# Designing a minibinder against LpoB

Target, penicillin-binding protein activator LpoB from Planctomycetota (possibly one domain): MNTPRPLVKRLGSMLSVGVLLAGLISGCGAPSRSESGQHSPFSQQFRAIAIPVFANSTPDRKIAPNITEALIKEIQTFTPWKVTGQGQADTILRGTVTQYRLVLLSKDPTTGLANEMMVEATINFDWVNLKTGESLVKRSGFAASALFTPSRPLQQPIDLGRFQVAQTMAREIVDTLQADW

Starting minibinder, 69 residues: DKMERVVTDKINQLQSAEDPEELEETYEEMMEEIENDKDFDDDEKDEIRAILEQFYEWFLQELEEEENQ

Structure prediction before any mutation:
């Protein structure tokens, strides 16, 4: 997937030189170029982000690493930021998972088994500029939820809810970091 | 709905267990509590127990995987 940087902006200058430059411009594009997403003005200020594993204050031992992994993948997919170690980073995103909860929403009227479940996760996070020490974005009680169906007919694995809420949380965090602020 | 709230509360109690022995003890206590609960008929108790068994098995599997690491 390619979101071209405006090759045309630089080509505008080259067009004053003559017709033969059109061929050179086309030749420069031979490898497929991939750029993802829209970027806020702050995407241009920062290039590297450190994302240490989120701390975990819940009984579920897998939710914090799952959110962290999903977050890294979301950053890599939808932002120009590179995920690095803290020593090479411009910013650091620290978080703590404070709640992870399963909620029965309905049972199957035929079987009586769990039909629809909601998974709720709540975090606190702080995105800090490492050069200034100041918070760029800080949220407490930041929540996400996901639905899953552990029983027939859709029969989804019960741990799918954890995976889905981690993905939803990661997307919402990245949306928040890129919001116009 | 009362049944959904009761099941939700018990699922999260099971989730809090730190090892398989605690999980089993918590589960067995729950089964006795459900058996003695006056608010549910036998069919409702069967449904509650079946749902809790699904989650008991899930949490047990996760705890046993952690012990083997």
């Amino acid at each position: 997937m390619n979101t071209p940087r405006p090759l045309v902006k630089r080509l505008g200058s080259m067009l004053s030189v003559g017709v033969l430059l059109a061929g050179l411009i086309s030749g420069c594009g031979a490898p497929s170029r991939s750029e993802s997403g829209q970027h806020s003005p702050f995407s241009q200020q920062f290039r590297a982000i450190a994302i240490p594993v989120f701390a975990n204050s819940t009984p579920d031992r897998k939710i914090a690493p799952n959110i962290t992994e999903a977050l890294i993948k979301e950053i890599q997919t939808f932002t120009p930021w590179k995920v690095t170690g803290q020593g090479q980073a411009d910013t650091i995103l620290r978080g703590t998972v404070t709640q992870y909860r399963l909620v029965l929403l309905s049972k199957d009227p035929t079987t009586g088994l769990a039909n629809e479940m909601m998974v709720e996760a709540t975090i606190n996070f702080d995105w800090v500029n490492l050069k200034t020490g100041e918070s760029l974005v800080k949220r407490s009680g930041f929540a996400a939820s996901a639905l899953f169906t552990p029983s027939r007919p859709l029969q989804q694995p019960i741990d799918l809810g954890r995976f889905q809420v981690a993905q939803t949380m990661a997307r919402e965090i990245v949306d928040t970091l890129q919001a116009d602020w | 709905d009362k049944m959904e709230r009761v099941v939700t509360d018990k699922i999260n109690q099971l989730q809090s267990a730190e090892d398989p022995e605690e999980l089993e003890e918590t589960y067995e206590e729950m089964m006795e509590e459900i058996e003695n609960d006056k608010d549910f008929d036998d069919d409702e108790k069967d449904e509650i127990r079946a749902i809790l068994e699904q989650f008991y098995e899930w949490f047990l599997q996760e705890l046993e995987e952690e012990e083997n690491q």

The target site includes a strand from Tyr100 to Lys107, hydrophobic residues such as Leu102, Leu104, Met117 and Ile158, and the charged Asp60, Arg61, Lys62, Asp159 and Arg162. The binder meets it mainly with helices 1 and 3.

All structures and binding outcomes here are computed, not measured. Each mutant is made from, and compared with, the best design so far, called the incumbent. Every change is to the binder.

## Threonine 8 to leucine

Is this change good or bad for binding?

Result: Very bad, by prediction. In helix 1, Thr8 rests against target Val103 and hydrogen-bonds to the backbone of target Leu104. Leucine lacks the hydroxyl for that bond, which may explain why the mutant cannot be placed reliably.

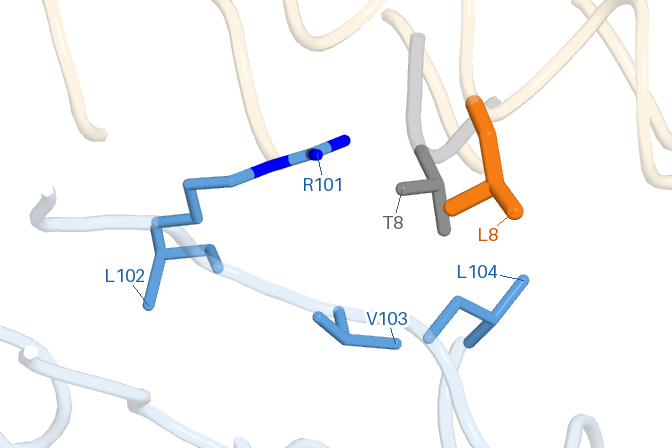
Threonine 8 to leucine near target Val103 and Leu104, with the old side chain gray, the new orange and the target's residues blue. In every panel, a dashed line is a polar contact in that particular model; some don't hold up in repeat predictions, and the text doesn't count them.

## Isoleucine 11 to tyrosine, serine 16 to tyrosine

Can I order this mutant without worrying about losing binding?

Result: No, predicted binding drops sharply. In helix 1, Ile11 touches target Leu102 and Ser16 touches target Pro59. Tyrosines may be too bulky here, but no dependable complex emerges, and neither change is tested alone.

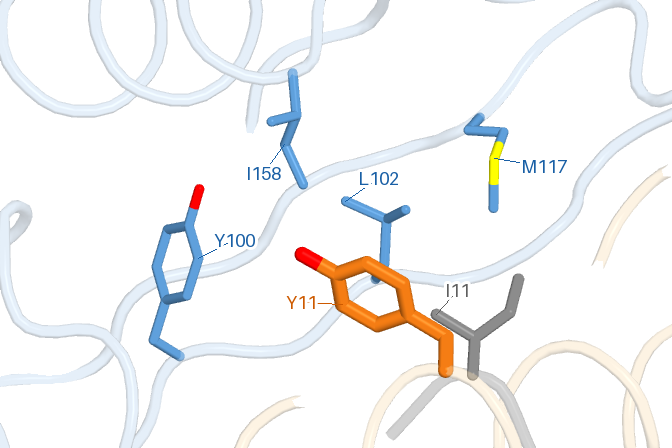
Isoleucine 11 to tyrosine near target Leu102 and Met117.

## Threonine 8 to phenylalanine, asparagine 12 to phenylalanine, phenylalanine 55 to methionine

How would you characterise the effect on binding?

Result: Strongly unfavourable: modelled binding suffers, and the binder's position becomes uncertain. Thr8 and Asn12 hydrogen-bond to the target strand's backbone, which phenylalanine side chains cannot do. Helix 3 also gives up the Phe55 ring that meets target Leu102, Met117 and Ile158.

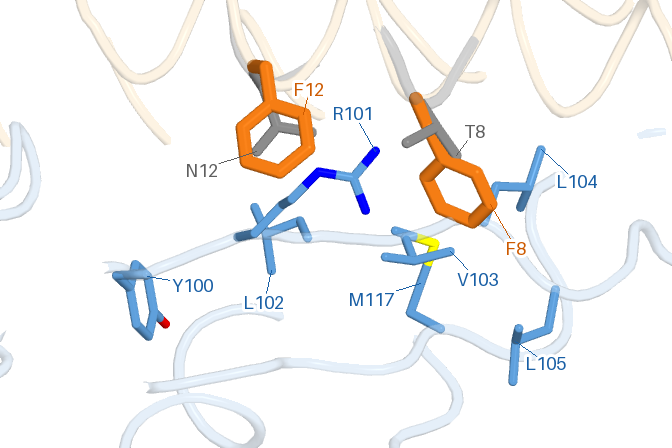
Threonine 8 and asparagine 12 to phenylalanine, overlaid on the earlier pose beside target Leu102 and Leu104.

## Glutamate 62 to arginine

Is this charge reversal good or bad for binding?

Result: Bad, as predicted binding falls. Glu62, in helix 3, sits near the like-charged target Asp60 but forms a salt bridge with target Arg162. Arginine pairs with Asp60 instead, apparently a poor trade. Elsewhere, binder Gln15 gains a hydrogen bond and binder Glu18 loses one.

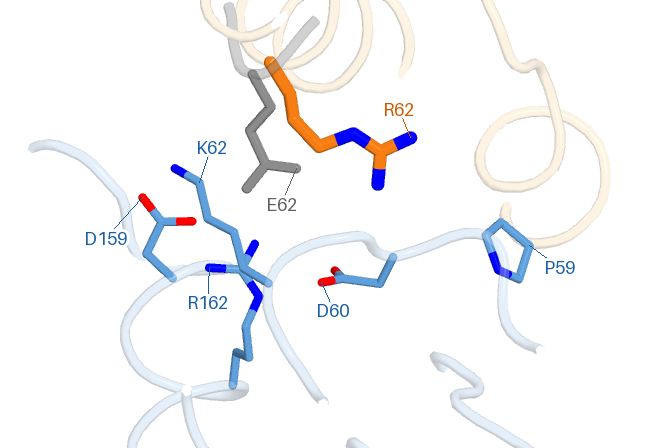
Glutamate 62 to arginine near target Asp60 and Arg162.

## Valine 7 to isoleucine, glutamate 47 to leucine, phenylalanine 55 to isoleucine

Can I make these changes without risking binding?

Result: No, a large loss is predicted, with no trustworthy pose. Val7 lies against target Leu104, Glu47 pairs with target Lys107, and Phe55 covers hydrophobic surface. Losing the charge or the ring could matter, though the effects cannot be separated.

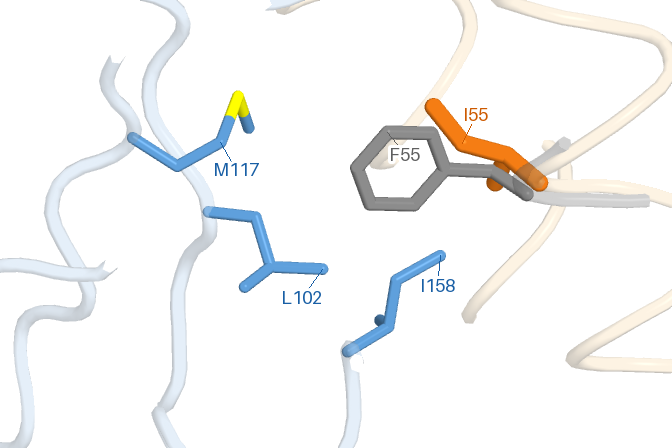
Phenylalanine 55 to isoleucine, overlaid on the earlier pose beside target Leu102, Met117 and Ile158.

## Glutamate 62 to valine

What is the effect on binding?

Result: Unfavourable: computed binding weakens, and the placement is doubtful. Valine removes any repulsion from target Asp60 but cannot pair with target Arg162, again suggesting that the salt bridge matters more.

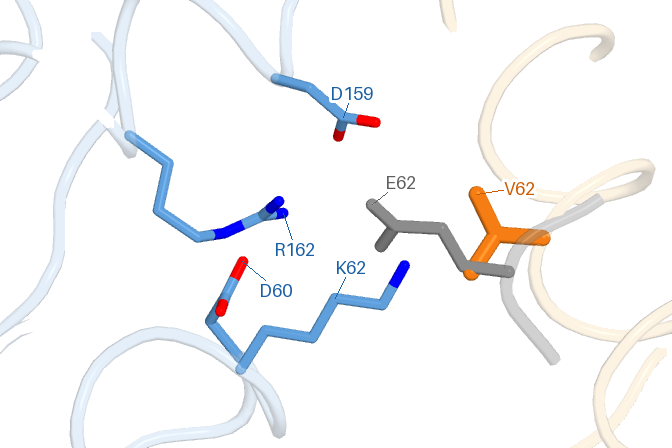
Glutamate 62 to valine near target Asp60 and Arg162.

## Glutamate 62 to lysine, glutamate 66 to aspartate

Is this pair good or bad for binding?

Result: Bad, according to the prediction. Lysine cannot keep the bridge to target Arg162, and the shorter aspartate may miss target Arg61, the partner of Glu66. No reliable structure is available to check this.

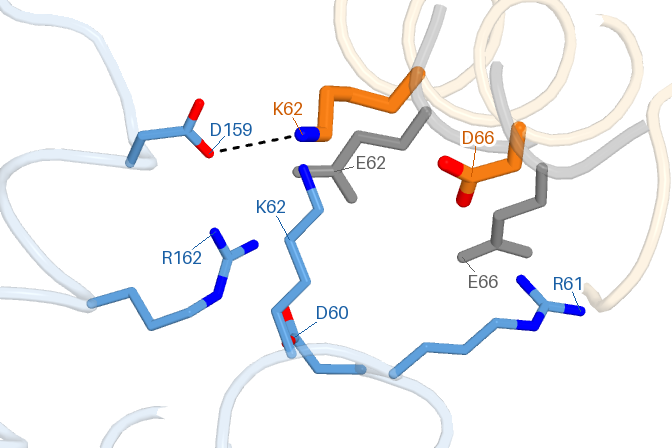
Glutamate 62 to lysine and glutamate 66 to aspartate near target Arg61 and Arg162.

## Glutamate 4 to tyrosine, aspartate 19 to asparagine, tryptophan 58 to tyrosine

Can I order this mutant without fear of weaker binding?

Result: Yes, binding is expected to improve, and this becomes the incumbent. Glu4 touches only target Leu104, whereas Tyr4 lies along target Leu104 through Lys107. Tyr58 keeps tryptophan's contact with target Ile158 and adds a hydrogen bond to target Asp159. Binder loop residue 19 has no steady contact in either form. Either tyrosine could contribute, but no change is isolated.

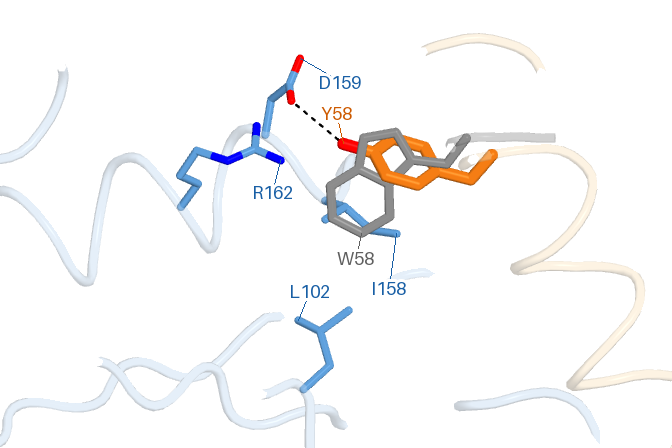
Tryptophan 58 to tyrosine near target Ile158 and Asp159.

## Glutamine 15 to histidine

How would you characterise this change's effect on binding?

Result: Strongly favourable: predicted binding improves greatly, and His15 joins the incumbent. This helix 1 position keeps its contact with target Tyr100 and now also touches and hydrogen-bonds to target Asp60. A compact polar ring seems to suit both partners, outweighing lost packing at binder Ser16 and Ile51.

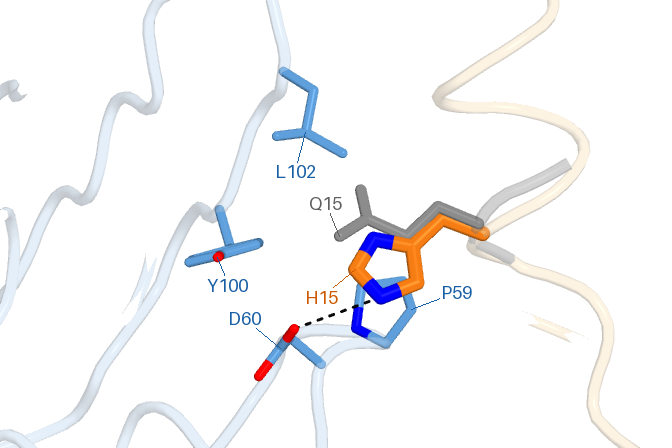
Glutamine 15 to histidine near target Asp60 and Tyr100.

## Tyrosine 4 to valine, histidine 15 to tyrosine

Are these changes good or bad for binding?

Result: Very bad, as modelled. Val4 reaches only target Leu104, giving up tyrosine's wider coverage. Tyr15 keeps histidine's contacts and adds target Leu102. The contacts point to position 4, but a poor fit of the larger ring at 15 remains possible.

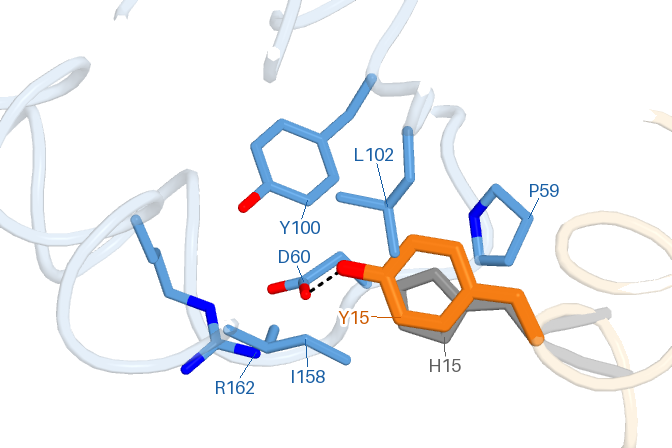
Histidine 15 to tyrosine near target Asp60, Tyr100 and Leu102.

## Glutamate 18 to tyrosine, phenylalanine 55 to leucine

Can I make both changes and still keep binding?

Result: No, binding is expected to drop. In the binder's loop, Glu18 only grazes target Arg61, while Tyr18 hydrogen-bonds to it through its own backbone. Leu55 keeps target Met117 but loses Leu102 and Ile158, a plausible though unproven cause.

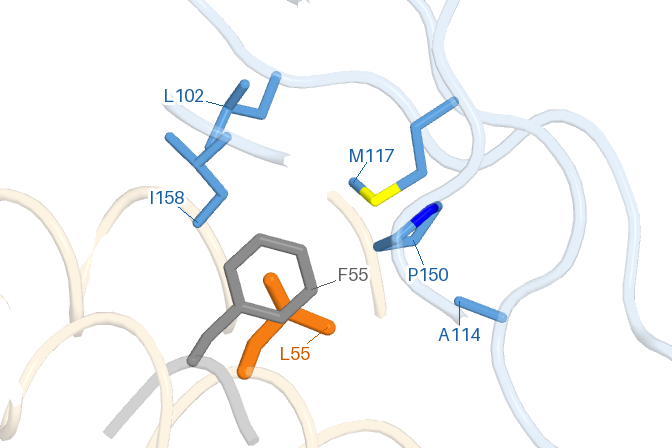
Phenylalanine 55 to leucine near target Leu102, Met117 and Ile158.

## Threonine 8 to isoleucine, alanine 50 to methionine, glutamine 54 to methionine

What do these changes do to binding?

Result: Predicted binding suffers badly, leaving no convincing complex. Ala50 and Gln54, in helix 3, hardly reach target Leu113 and Pro150, respectively. Losing the Thr8 hydroxyl is again a suspect, though the methionines may contribute.

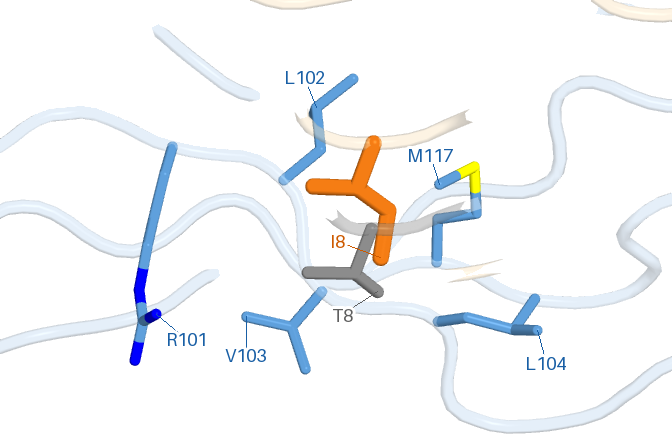
Threonine 8 to isoleucine near target Val103 and Leu104.

## Alanine 50 to isoleucine

Is this change good or bad for binding?

Result: Neither, by prediction, so the incumbent stays. Alanine skims target Leu113, while the larger isoleucine settles against it and Gly112. Losses may offset this: binder Met3 and Tyr4 leave target Lys107, and Tyr58 loses its hydrogen bond to target Asp159.

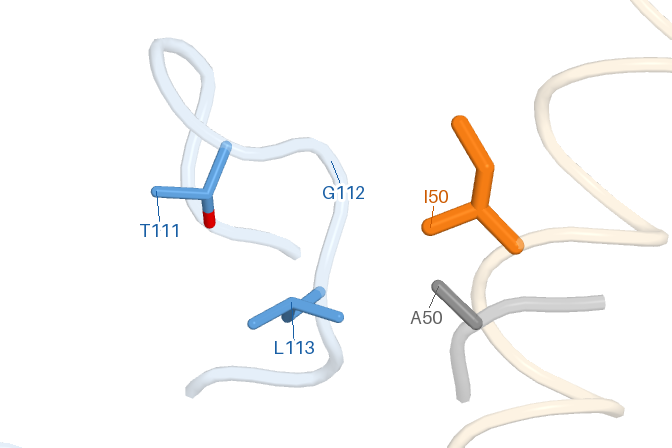
Alanine 50 to isoleucine near target Gly112 and Leu113.

## Methionine 3 to glutamate, threonine 8 to serine, tyrosine 58 to phenylalanine

Can I order this mutant without worrying about binding?

Result: Yes, predicted binding holds about steady, though the changes are not kept. Glu3 replaces packing against target Lys107 with a salt bridge. Ser8 loses target Val103 but retains the backbone bond, supporting a role for the hydroxyl. Phe58 keeps target Ile158 while losing hydrogen bonds to target Asp159 and Arg162. Gains and losses may cancel.

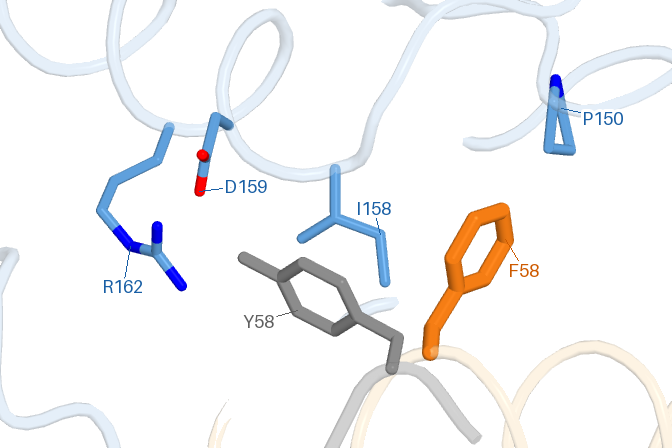
Tyrosine 58 to phenylalanine near target Ile158, Asp159 and Arg162.

## Asparagine 12 to phenylalanine

How would you describe the effect on binding?

Result: Strongly unfavourable: computed binding falls steeply. Phenylalanine still touches target Arg101 and adds Pro59, but forfeits the hydrogen bond to the backbone of target Leu102. Binder Phe59 also loses Leu102. Extra packing apparently cannot replace that bond.

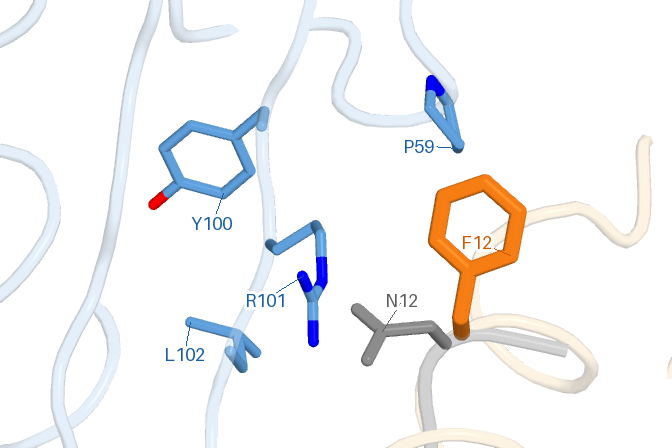
Asparagine 12 to phenylalanine near target Pro59, Arg101 and Leu102.

## Isoleucine 11 to leucine, glutamate 47 to arginine, phenylalanine 59 to isoleucine

Is this combination good or bad for binding?

Result: Very bad, the prediction says. Leu11 and Ile59 both lose target Leu102, merely brushing target Met117 and Ile158, respectively. Arg47 replaces the salt bridge to target Lys107 with a like charge. Any of these could account for the loss.

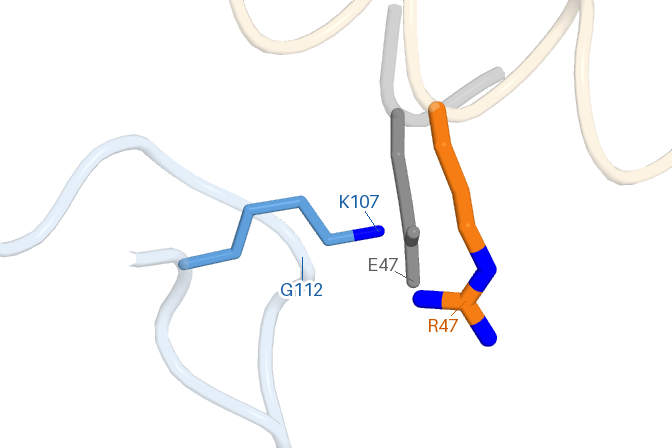
Glutamate 47 to arginine near target Lys107 and Gly112.

## Alanine 50 to isoleucine, tyrosine 56 to phenylalanine

Can I order this pair without sacrificing binding?

Result: Yes, predicted binding improves, and both changes enter the incumbent. Ile50 gains contact with target Gly112, while binder position 56, in helix 3, has no steady target contact before or after. Since Ile50 alone is about neutral, Phe56 appears to help, by itself or with Ile50. The contacts do not explain how.

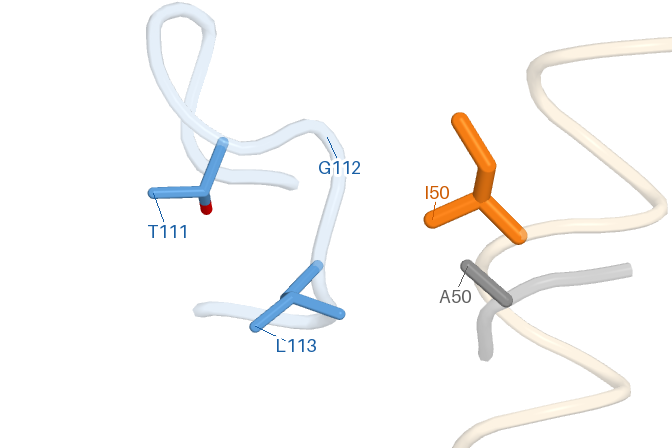
Alanine 50 to isoleucine near target Thr111, Gly112 and Leu113.

## What this target wants from a binder

The best design overall: DKMYRVVTDKINQLHSAENPEELEETYEEMMEEIENDKDFDDDEKDEIRIILEQFFEYFLQELEEEENQ

It carries Tyr4, His15, Asn19, Ile50, Phe56 and Tyr58, and is predicted to bind far better than the start.

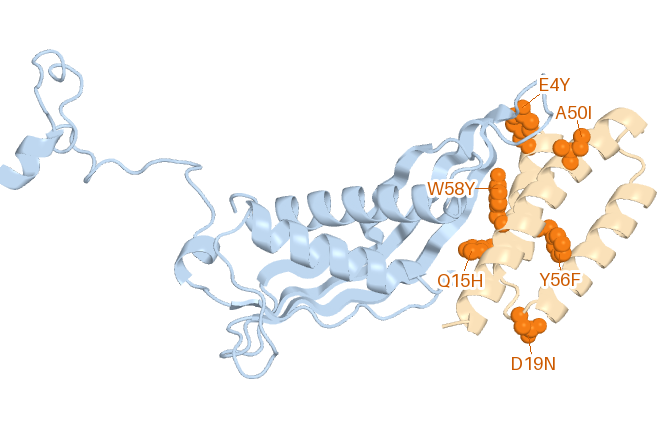
The final complex, with the target pale blue, the binder pale orange and side chains that differ from the start as orange spheres.

In binder helix 1, the predictions favour small polar side chains at 8 and 12 that hydrogen-bond to the target strand's backbone. Histidine at 15, against target Asp60 and Tyr100, is the clearest single gain. Broad aromatic side chains at 4 and 58 also appear useful, though they are tested only alongside other changes.

The predictions also favour keeping binder Ile11, Phe55 and Phe59 over target Leu102, Met117 and Ile158, and glutamates at 47, 62 and 66 opposite target Lys107, Arg162 and Arg61. Of these positions, only 62 is changed alone. Avoid hydrophobic replacements at 8 and 12, smaller side chains at 55 and 59, and neutralising or reversing the salt-bridging glutamates.